Editing an antibody Fv against a Bacillota DUF2513 protein

How can antibody loops grip a surface where carboxylates, aromatic rings and exposed backbone lie side by side? Polar groups give up water when buried and need new partners, while rings need close cover. That was the problem posed by this site, mostly strands and loops, on a DUF2513 domain-containing protein from Bacillota.

Target sequence: MKLNNDCVRDILLTLEEICTYDSSFSYDMDNDKPHLLTPYTHDEILYHVNQCRMANLIIDVHFYDGGDSFDIGDLSPSGHQYLANIRSDKIWNKTKKVASEIGVNSLSAMTQISTQIISSIIKSHFGLA

Starting Fv: VH: QVQLQQSGPGLVKPSGTLSLTCAVSGASISDSDYWSWVRQSPGRGLEWIGGIERGGFIFYSPSLKSRVTMSVDQPKNQFSLHLTSVTAADTAVYYCAREYKKEEYWGQGTLVTVSS VL: DIQLTQSPSSLSVSVGDRVTITCRASQAIKKFLAWYQQKPGKAPKLLLYAANTLQSGVPSRFSGSGSGTDFTLTISSLQPEDFATYYCQHYGEGYFFGGGTKVEIK

Structure prediction before any mutation:
């Protein structure tokens, strides 16, 4: 399945909204989806949860019932950092545009691009670039 | 009815390789969510060795990962454990386990003794 | 690694007694805790997962509670078939078992 970066971002936003010291995210395909995940099919959510895990953006992931349900414990520290970079629609849209222009579509590339966009904004704010 | 049948040698020499196989009957191995190996000894109790998720992602216990490999043989409907460089501390009853639809299925257990 | 400490290590009890077993995690694990029952010569059997979710086919006299670091398994009225060893397990980035609690006939 082709990586859908919007699905990844919406998964991370959902975790930030739900996960606390004592709570985790539980998903079941037979229940109502969280509001940010309604645009995505079950297969798309499952695929991108696994992509987030392999990229170390989320922790304590467990799949049940052939993937019909799963648990996610929380964002990782790297997941929090990436989400902080891309939470803003302005930065997110610019990150996707840059990735498209250079022809890359990987989570590591998106992380690097978003970091460079933030660095560039910081330099411009202080008159360094 | 789903059954897990374990096989492999019950006696292994020190520094040798422990090799166990778990055969699944009554279900396809490709339908499972998770396969794992667990061992039990009087000194350490129950200890998870590692597991294989649906889709082939493999996890190993940090304390054993340098010596352990696991694999799935879909045509034979089996999954296997290999533990290298064994010592007397690896003497235990070894169990295979399978998860499907939040149900767990366990093998009968195999006592493996590491002795010269 | 996460360490799970069970208490007590053993119990001598009678049929009909209320049994409470505790499990303490070395760090917060939310509700990623399972309880297993094991009888001599048999493989472990899953009783509860997610701290308090009863496995299919497990009698309602078994219940679990807790979140974070402190968890309990309760048997409301012990039956003859409940004499066994009980283990807690955390299932997170790795899988870790407690030391077990042996429940014996008094």

All structures and binding outcomes here were computed, and none was measured. HC and LC denote the binder's heavy and light chains, each numbered sequentially rather than by an antibody scheme. Each step edited the parent, meaning the best design up to that point.

Step 1. Given HC D33->L/LC Y95->N, the model expected greatly diminished binding. In the parent, HC D33 in CDR-H1 lay against target Y64 and D65 and hydrogen-bonded to the backbone of target D65 and G66, which a leucine side chain cannot do. LC Y95 in CDR-L3 only grazed target H62. The variant could not be placed reliably, and both edits were dropped.

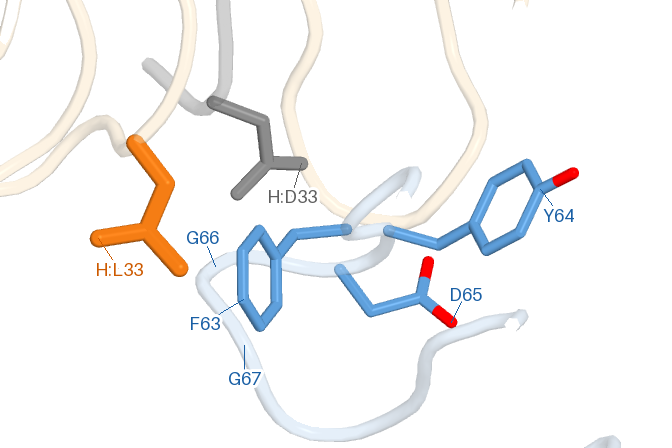
HC D33->L beside target Y64, D65 and G66, with the old side chain gray, the new one orange and target residues blue. The close-ups each come from a single predicted structure, whose polar contacts are dashed; the description keeps to bonds found in a majority of the models.

Step 2. According to the structural model, HC D33->N/LC G92->Y sharply decreased binding. Asparagine kept the size of aspartate but lacked its charge, while tyrosine added a ring where CDR-L3 skimmed target D60 and H62. Weaker hydrogen bonding or crowding could have been responsible, but no trustworthy pose emerged. The parent stayed.

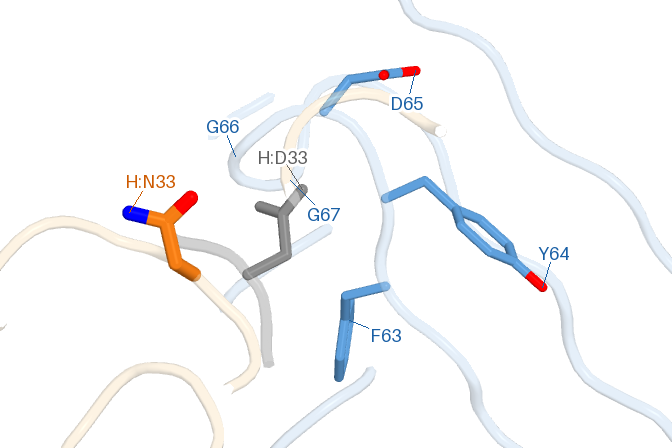
HC D33->N near target Y64, D65 and G66, with the variant laid onto the earlier design's pose.

Step 3. With HC K101->P/LC Y91->S, predicted binding came out far weaker than for the parent. HC K101 in CDR-H3 had rested on target D65, and the main chain of LC Y91 had hydrogen-bonded to target H62. Proline restricts the backbone and serine leaves a ring's space empty, so either might have reshaped a loop. The complex was uncertain, and neither edit was kept.

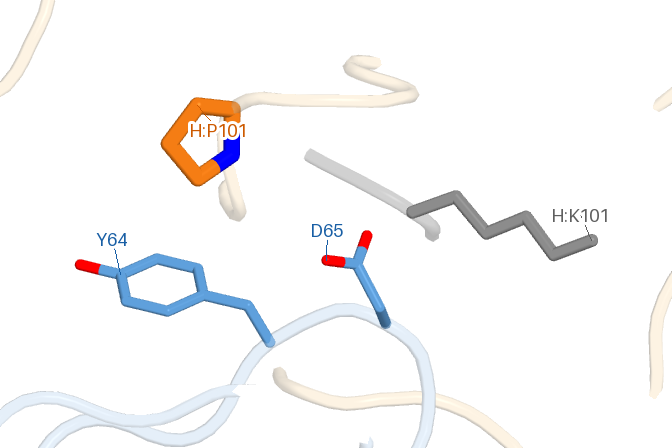
HC K101->P near target Y64 and D65, with the variant superimposed on the earlier design's pose.

Step 4. Engineered into the parent, HC E53->D/HC K102->R tightened predicted binding. HC position 53 in CDR-H2 kept its salt bridge to R53 on a target helix, and HC position 102 in CDR-H3 still lay on target Y64. The contacts therefore did not explain the gain, although a shorter acid has less freedom to lose and arginine's flat tip suits an aromatic face. Both edits were carried forward.

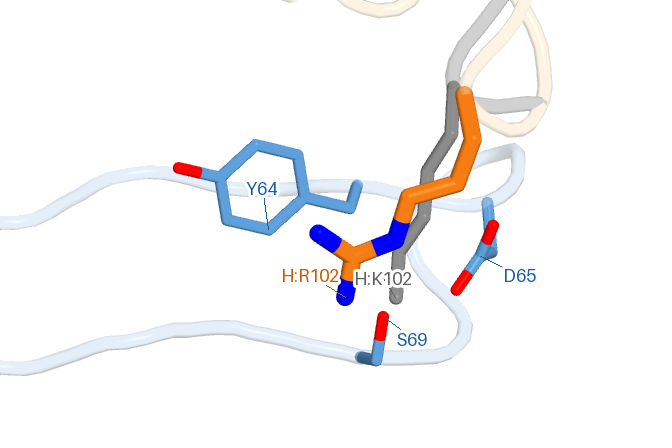
HC K102->R with target Y64, D65 and S69.

Step 5. Note on HC D33->T/HC R54->I: predicted binding went down steeply. In this parent, HC D33 hydrogen-bonded to the backbone of target D65, G66 and G67, and HC R54 in CDR-H2 touched target G66. Two uncharged, branched side chains probably suited this polar loop poorly, but the model found no dependable arrangement. The pair was discarded.

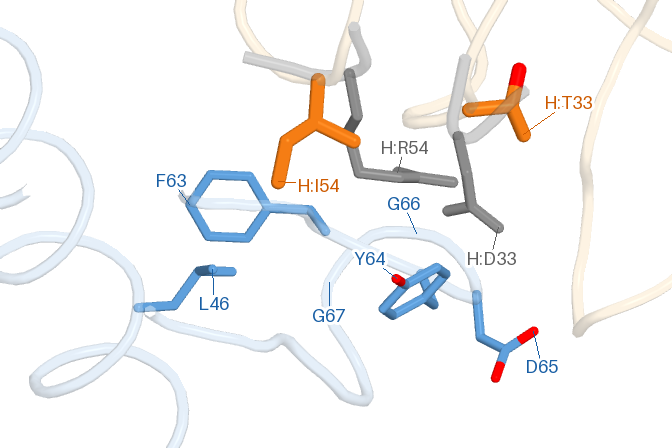
HC D33->T/HC R54->I beside the target stretch from F63 to G67.

Step 6. The predicted affinity conferred by LC K31->F trailed that of the parent by a wide margin. This CDR-L1 lysine had only brushed target D22, too little contact to explain why the variant lacked a credible pose. A positive charge near this acidic loop may have helped from a distance. Lysine was retained.

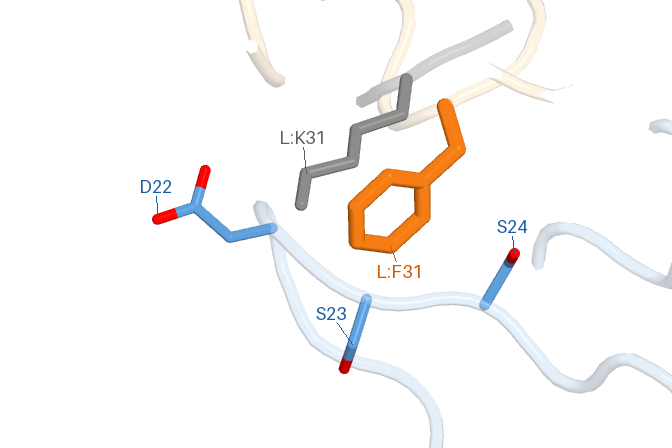
LC K31->F near target D22, S23 and S24.

Step 7. Given HC F57->Y/LC K30->R, expected binding was much diminished. HC F57 in CDR-H2 had leaned on target R53. LC K30 had formed a salt bridge with target D74 and hydrogen bonds to the backbone of target T20, S23 and G73. A compact ammonium group may have fitted among those oxygens better than arginine's broad tip, though the binding mode was unresolved and the edits were confounded. Both were rejected.

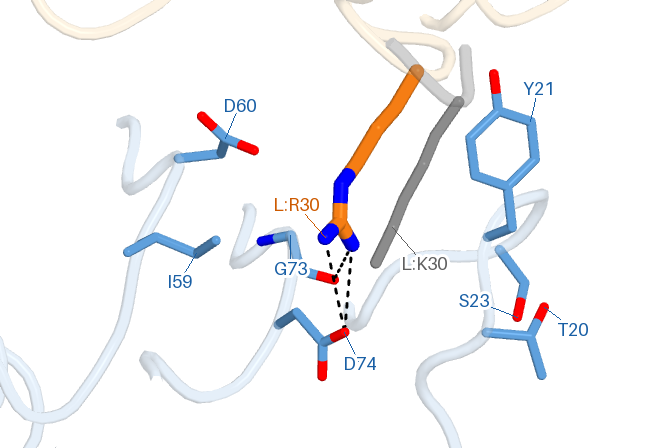
LC K30->R among target T20, S23, G73 and D74.

Step 8. According to the model, HC D53->E/LC F32->Y greatly decreased binding. The HC edit restored the longer acid opposite target R53. The LC edit added a hydroxyl to a CDR-L1 ring nestled against target S24, D60, D71 and G73, where room may have been short. No reliable complex was available to test that idea, and the parent stood.

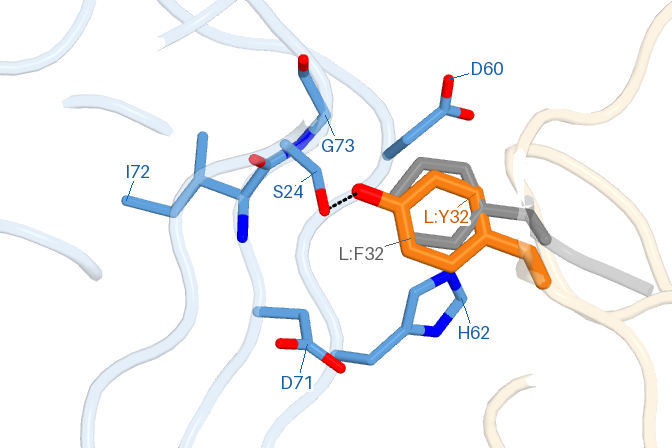
LC F32->Y against target S24, D60, D71 and G73.

Step 9. With LC E93->D, predicted binding came out stronger than for the parent. Both acids in this CDR-L3 position hydrogen-bonded with target D60, through their own main chain and to its backbone, despite the nearby like charge. Aspartate gave up packing on target I59, while HC R54 gained contact with target F63. The shorter side chain perhaps held the same bonds with less strain. It entered the parent.

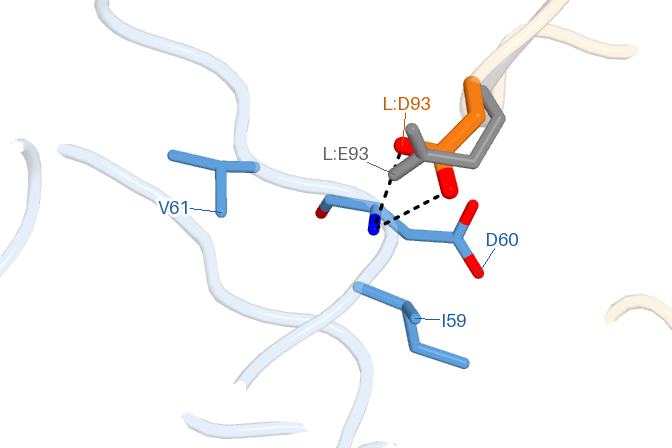
LC E93->D alongside target I59, D60 and V61.

Step 10. Engineered into the parent, HC F59->V/LC G94->I tightened modelled binding substantially. HC F59 had only grazed target R53, and neither new residue touched the target consistently. Elsewhere, LC Y95 settled onto target H62 and HC D33 onto target D65, despite the latter pair's like charges. HC D33 and R54 left target F63, and HC R54 lost a hydrogen bond to the target G66 backbone. The benefit was presumably indirect, perhaps through loop shape, and could not be assigned to either edit. Both were kept.

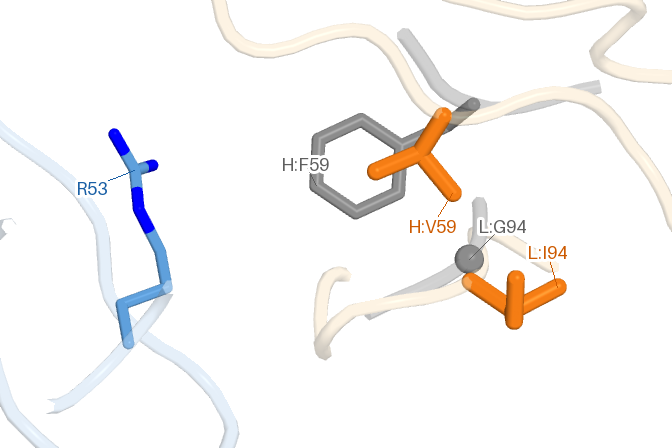
HC F59->V/LC G94->I, shown with target R53.

Step 11. Note on LC F32->T: computed binding went down. The phenyl ring had covered target S24, D60, H62, D71 and G73, whereas threonine made no lasting contact. LC K30 also slipped off target S24, and HC D33 off target D65. Threonine was apparently too small to span this patch, and phenylalanine stayed.

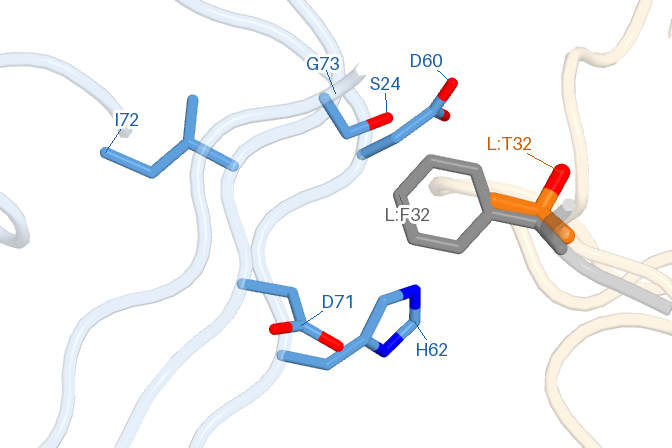
LC F32->T facing target S24, D60, H62, D71 and G73.

Step 12. The modelled affinity conferred by HC D53->E/HC R102->K fell far short of the parent's. Glutamate still paired with target R53. By now, however, HC R102 combined packing on target Y64 with a salt bridge to target D65 and a hydrogen bond to target S69, and lysine kept only the packing. That pointed to the arginine, without isolating it. This reversal of step 4 was not adopted.

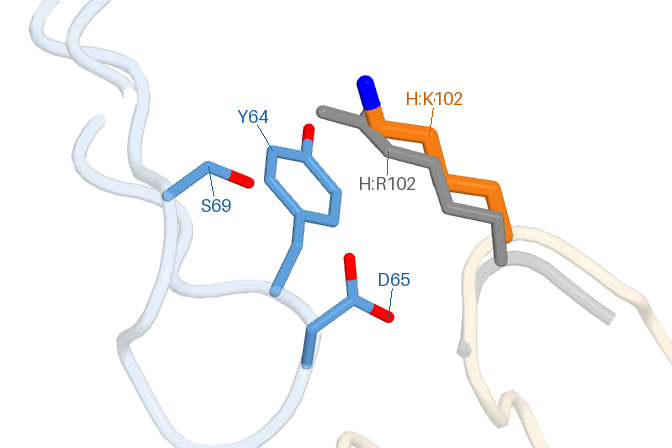
HC R102->K next to target Y64, D65 and S69.

Step 13. Given LC D93->G, the model expected much poorer binding. Glycine preserved the hydrogen bond from its own main chain to target D60. It lost the side-chain bond to that residue's backbone and the packing on target I59, which aspartate had in this parent. HC D33 also loosened from target D65. Those contacts seemed worth more than relief from charge repulsion, and aspartate remained.

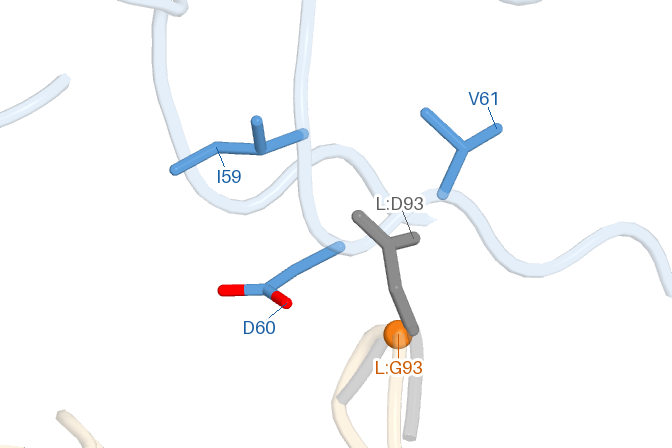
LC D93->G beside target I59, D60 and V61.

Step 14. According to the prediction, HC R102->F/LC Y95->W strongly decreased binding. Phenylalanine lay against target Y64 and D65 but could not replace the salt bridge or the hydrogen bond to target S69. Tryptophan lost the contact that LC Y95 had made with target H62. Either loss could have mattered, and the parent was unchanged.

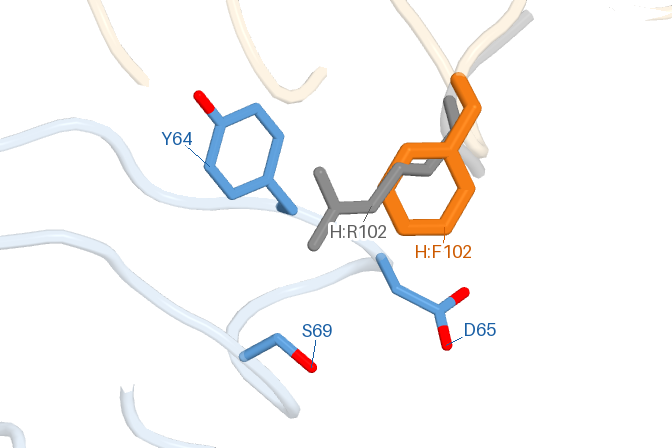
HC R102->F with target Y64, D65 and S69.

Step 15. With HC F57->Y/LC F32->N, computed binding came out weaker than for the parent. Tyrosine still rested on target R53, but asparagine barely reached target D60 and left the rest of the ring's patch uncovered. LC Y91 stopped packing on target H62, while LC D93 began packing on target D60. The resemblance to step 11 suggested that losing the LC ring was the main cost. Neither edit advanced.

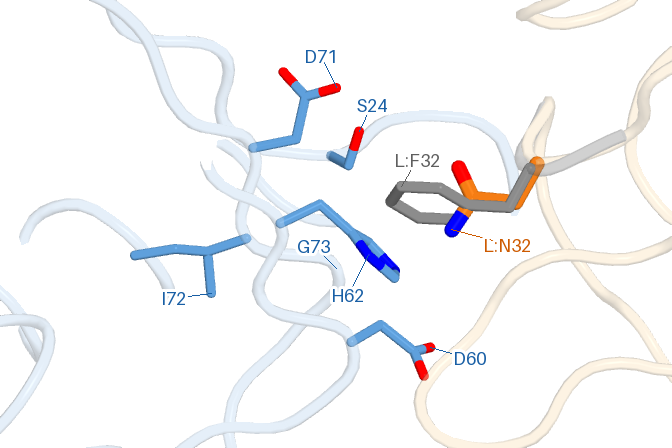
LC F32->N opposite target S24, D60, H62, D71 and G73.

Step 16. Engineered into the parent, HC K101->L loosened predicted binding severely. Leucine packed on target D65, which lysine now scarcely touched. HC R54 gained contact with target F63 and LC D93 a hydrogen bond to the target V61 backbone, while HC D33 and LC K30 lost packing on target D65 and S24, respectively. Replacing a cation with hydrocarbon beside a carboxylate plausibly outweighed the added contacts. Lysine was kept.

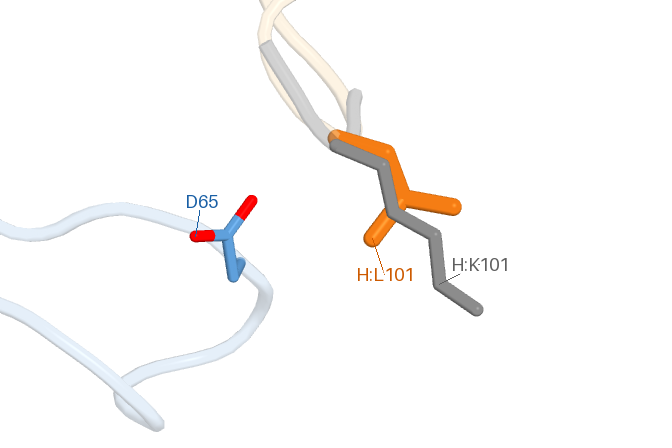
HC K101->L beside target D65.

Step 17. Note on HC R102->K/LC D93->E: predicted binding dropped sharply. Lysine left target Y64 and only skirted target D65 and S69. Glutamate kept its main-chain bond to target D60 but lost the side-chain bond and the packing on target I59. Matching the charges was evidently not enough, and both edits were set aside.

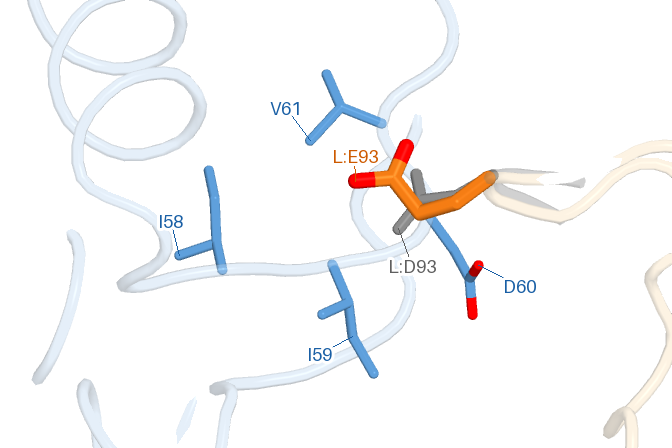
LC D93->E along target I58, I59, D60 and V61.

The best design was the one reached in step 10, carrying HC E53->D/HC F59->V/HC K102->R/LC E93->D/LC G94->I. It had a confidently modelled interface and was predicted to bind far better than the starting Fv.

Final Fv: VH: QVQLQQSGPGLVKPSGTLSLTCAVSGASISDSDYWSWVRQSPGRGLEWIGGIDRGGFIVYSPSLKSRVTMSVDQPKNQFSLHLTSVTAADTAVYYCAREYKREEYWGQGTLVTVSS VL: DIQLTQSPSSLSVSVGDRVTITCRASQAIKKFLAWYQQKPGKAPKLLLYAANTLQSGVPSRFSGSGSGTDFTLTISSLQPEDFATYYCQHYGDIYFFGGGTKVEIK

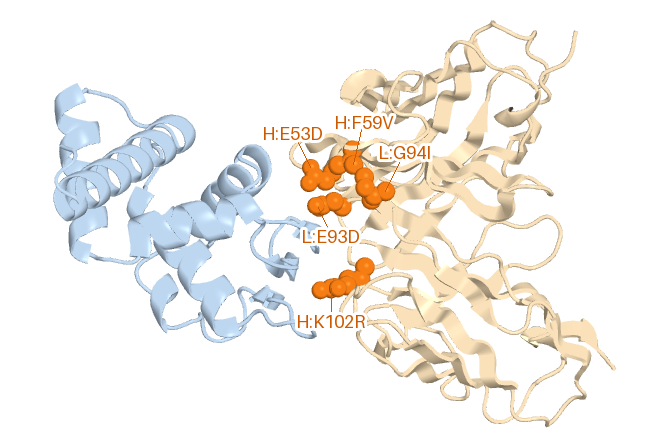
The whole final complex, with the target pale blue, the binder pale orange and side chains that differ from the start as orange spheres.

On the HC, the predictions favored arginine at 102, which served target Y64, D65 and S69 together, and aspartate at 53 opposite target R53, although these were never tested singly. Aspartate at HC 33 bonded to the target backbone around G66, and every replacement, always made with a second edit, fared badly.

On the LC, they favored lysine at 30 for target D74 and the surrounding backbone oxygens, a phenyl ring at 32 over the patch around target D60 and G73, and a short acid at 93 for the target D60 backbone. The main chain of LC Y91 and G92 and the ring of LC Y95 held target H62. HC V59 and LC I94 were favored as a pair, without steady target contact.

The predictions argued against hydrophobic replacements for the lysines at LC 31 and HC 101, small polar residues at LC 32, and glycine or glutamate at LC 93. Overall, they favored cations near this target's acids and side chains of the right length to meet its exposed backbone.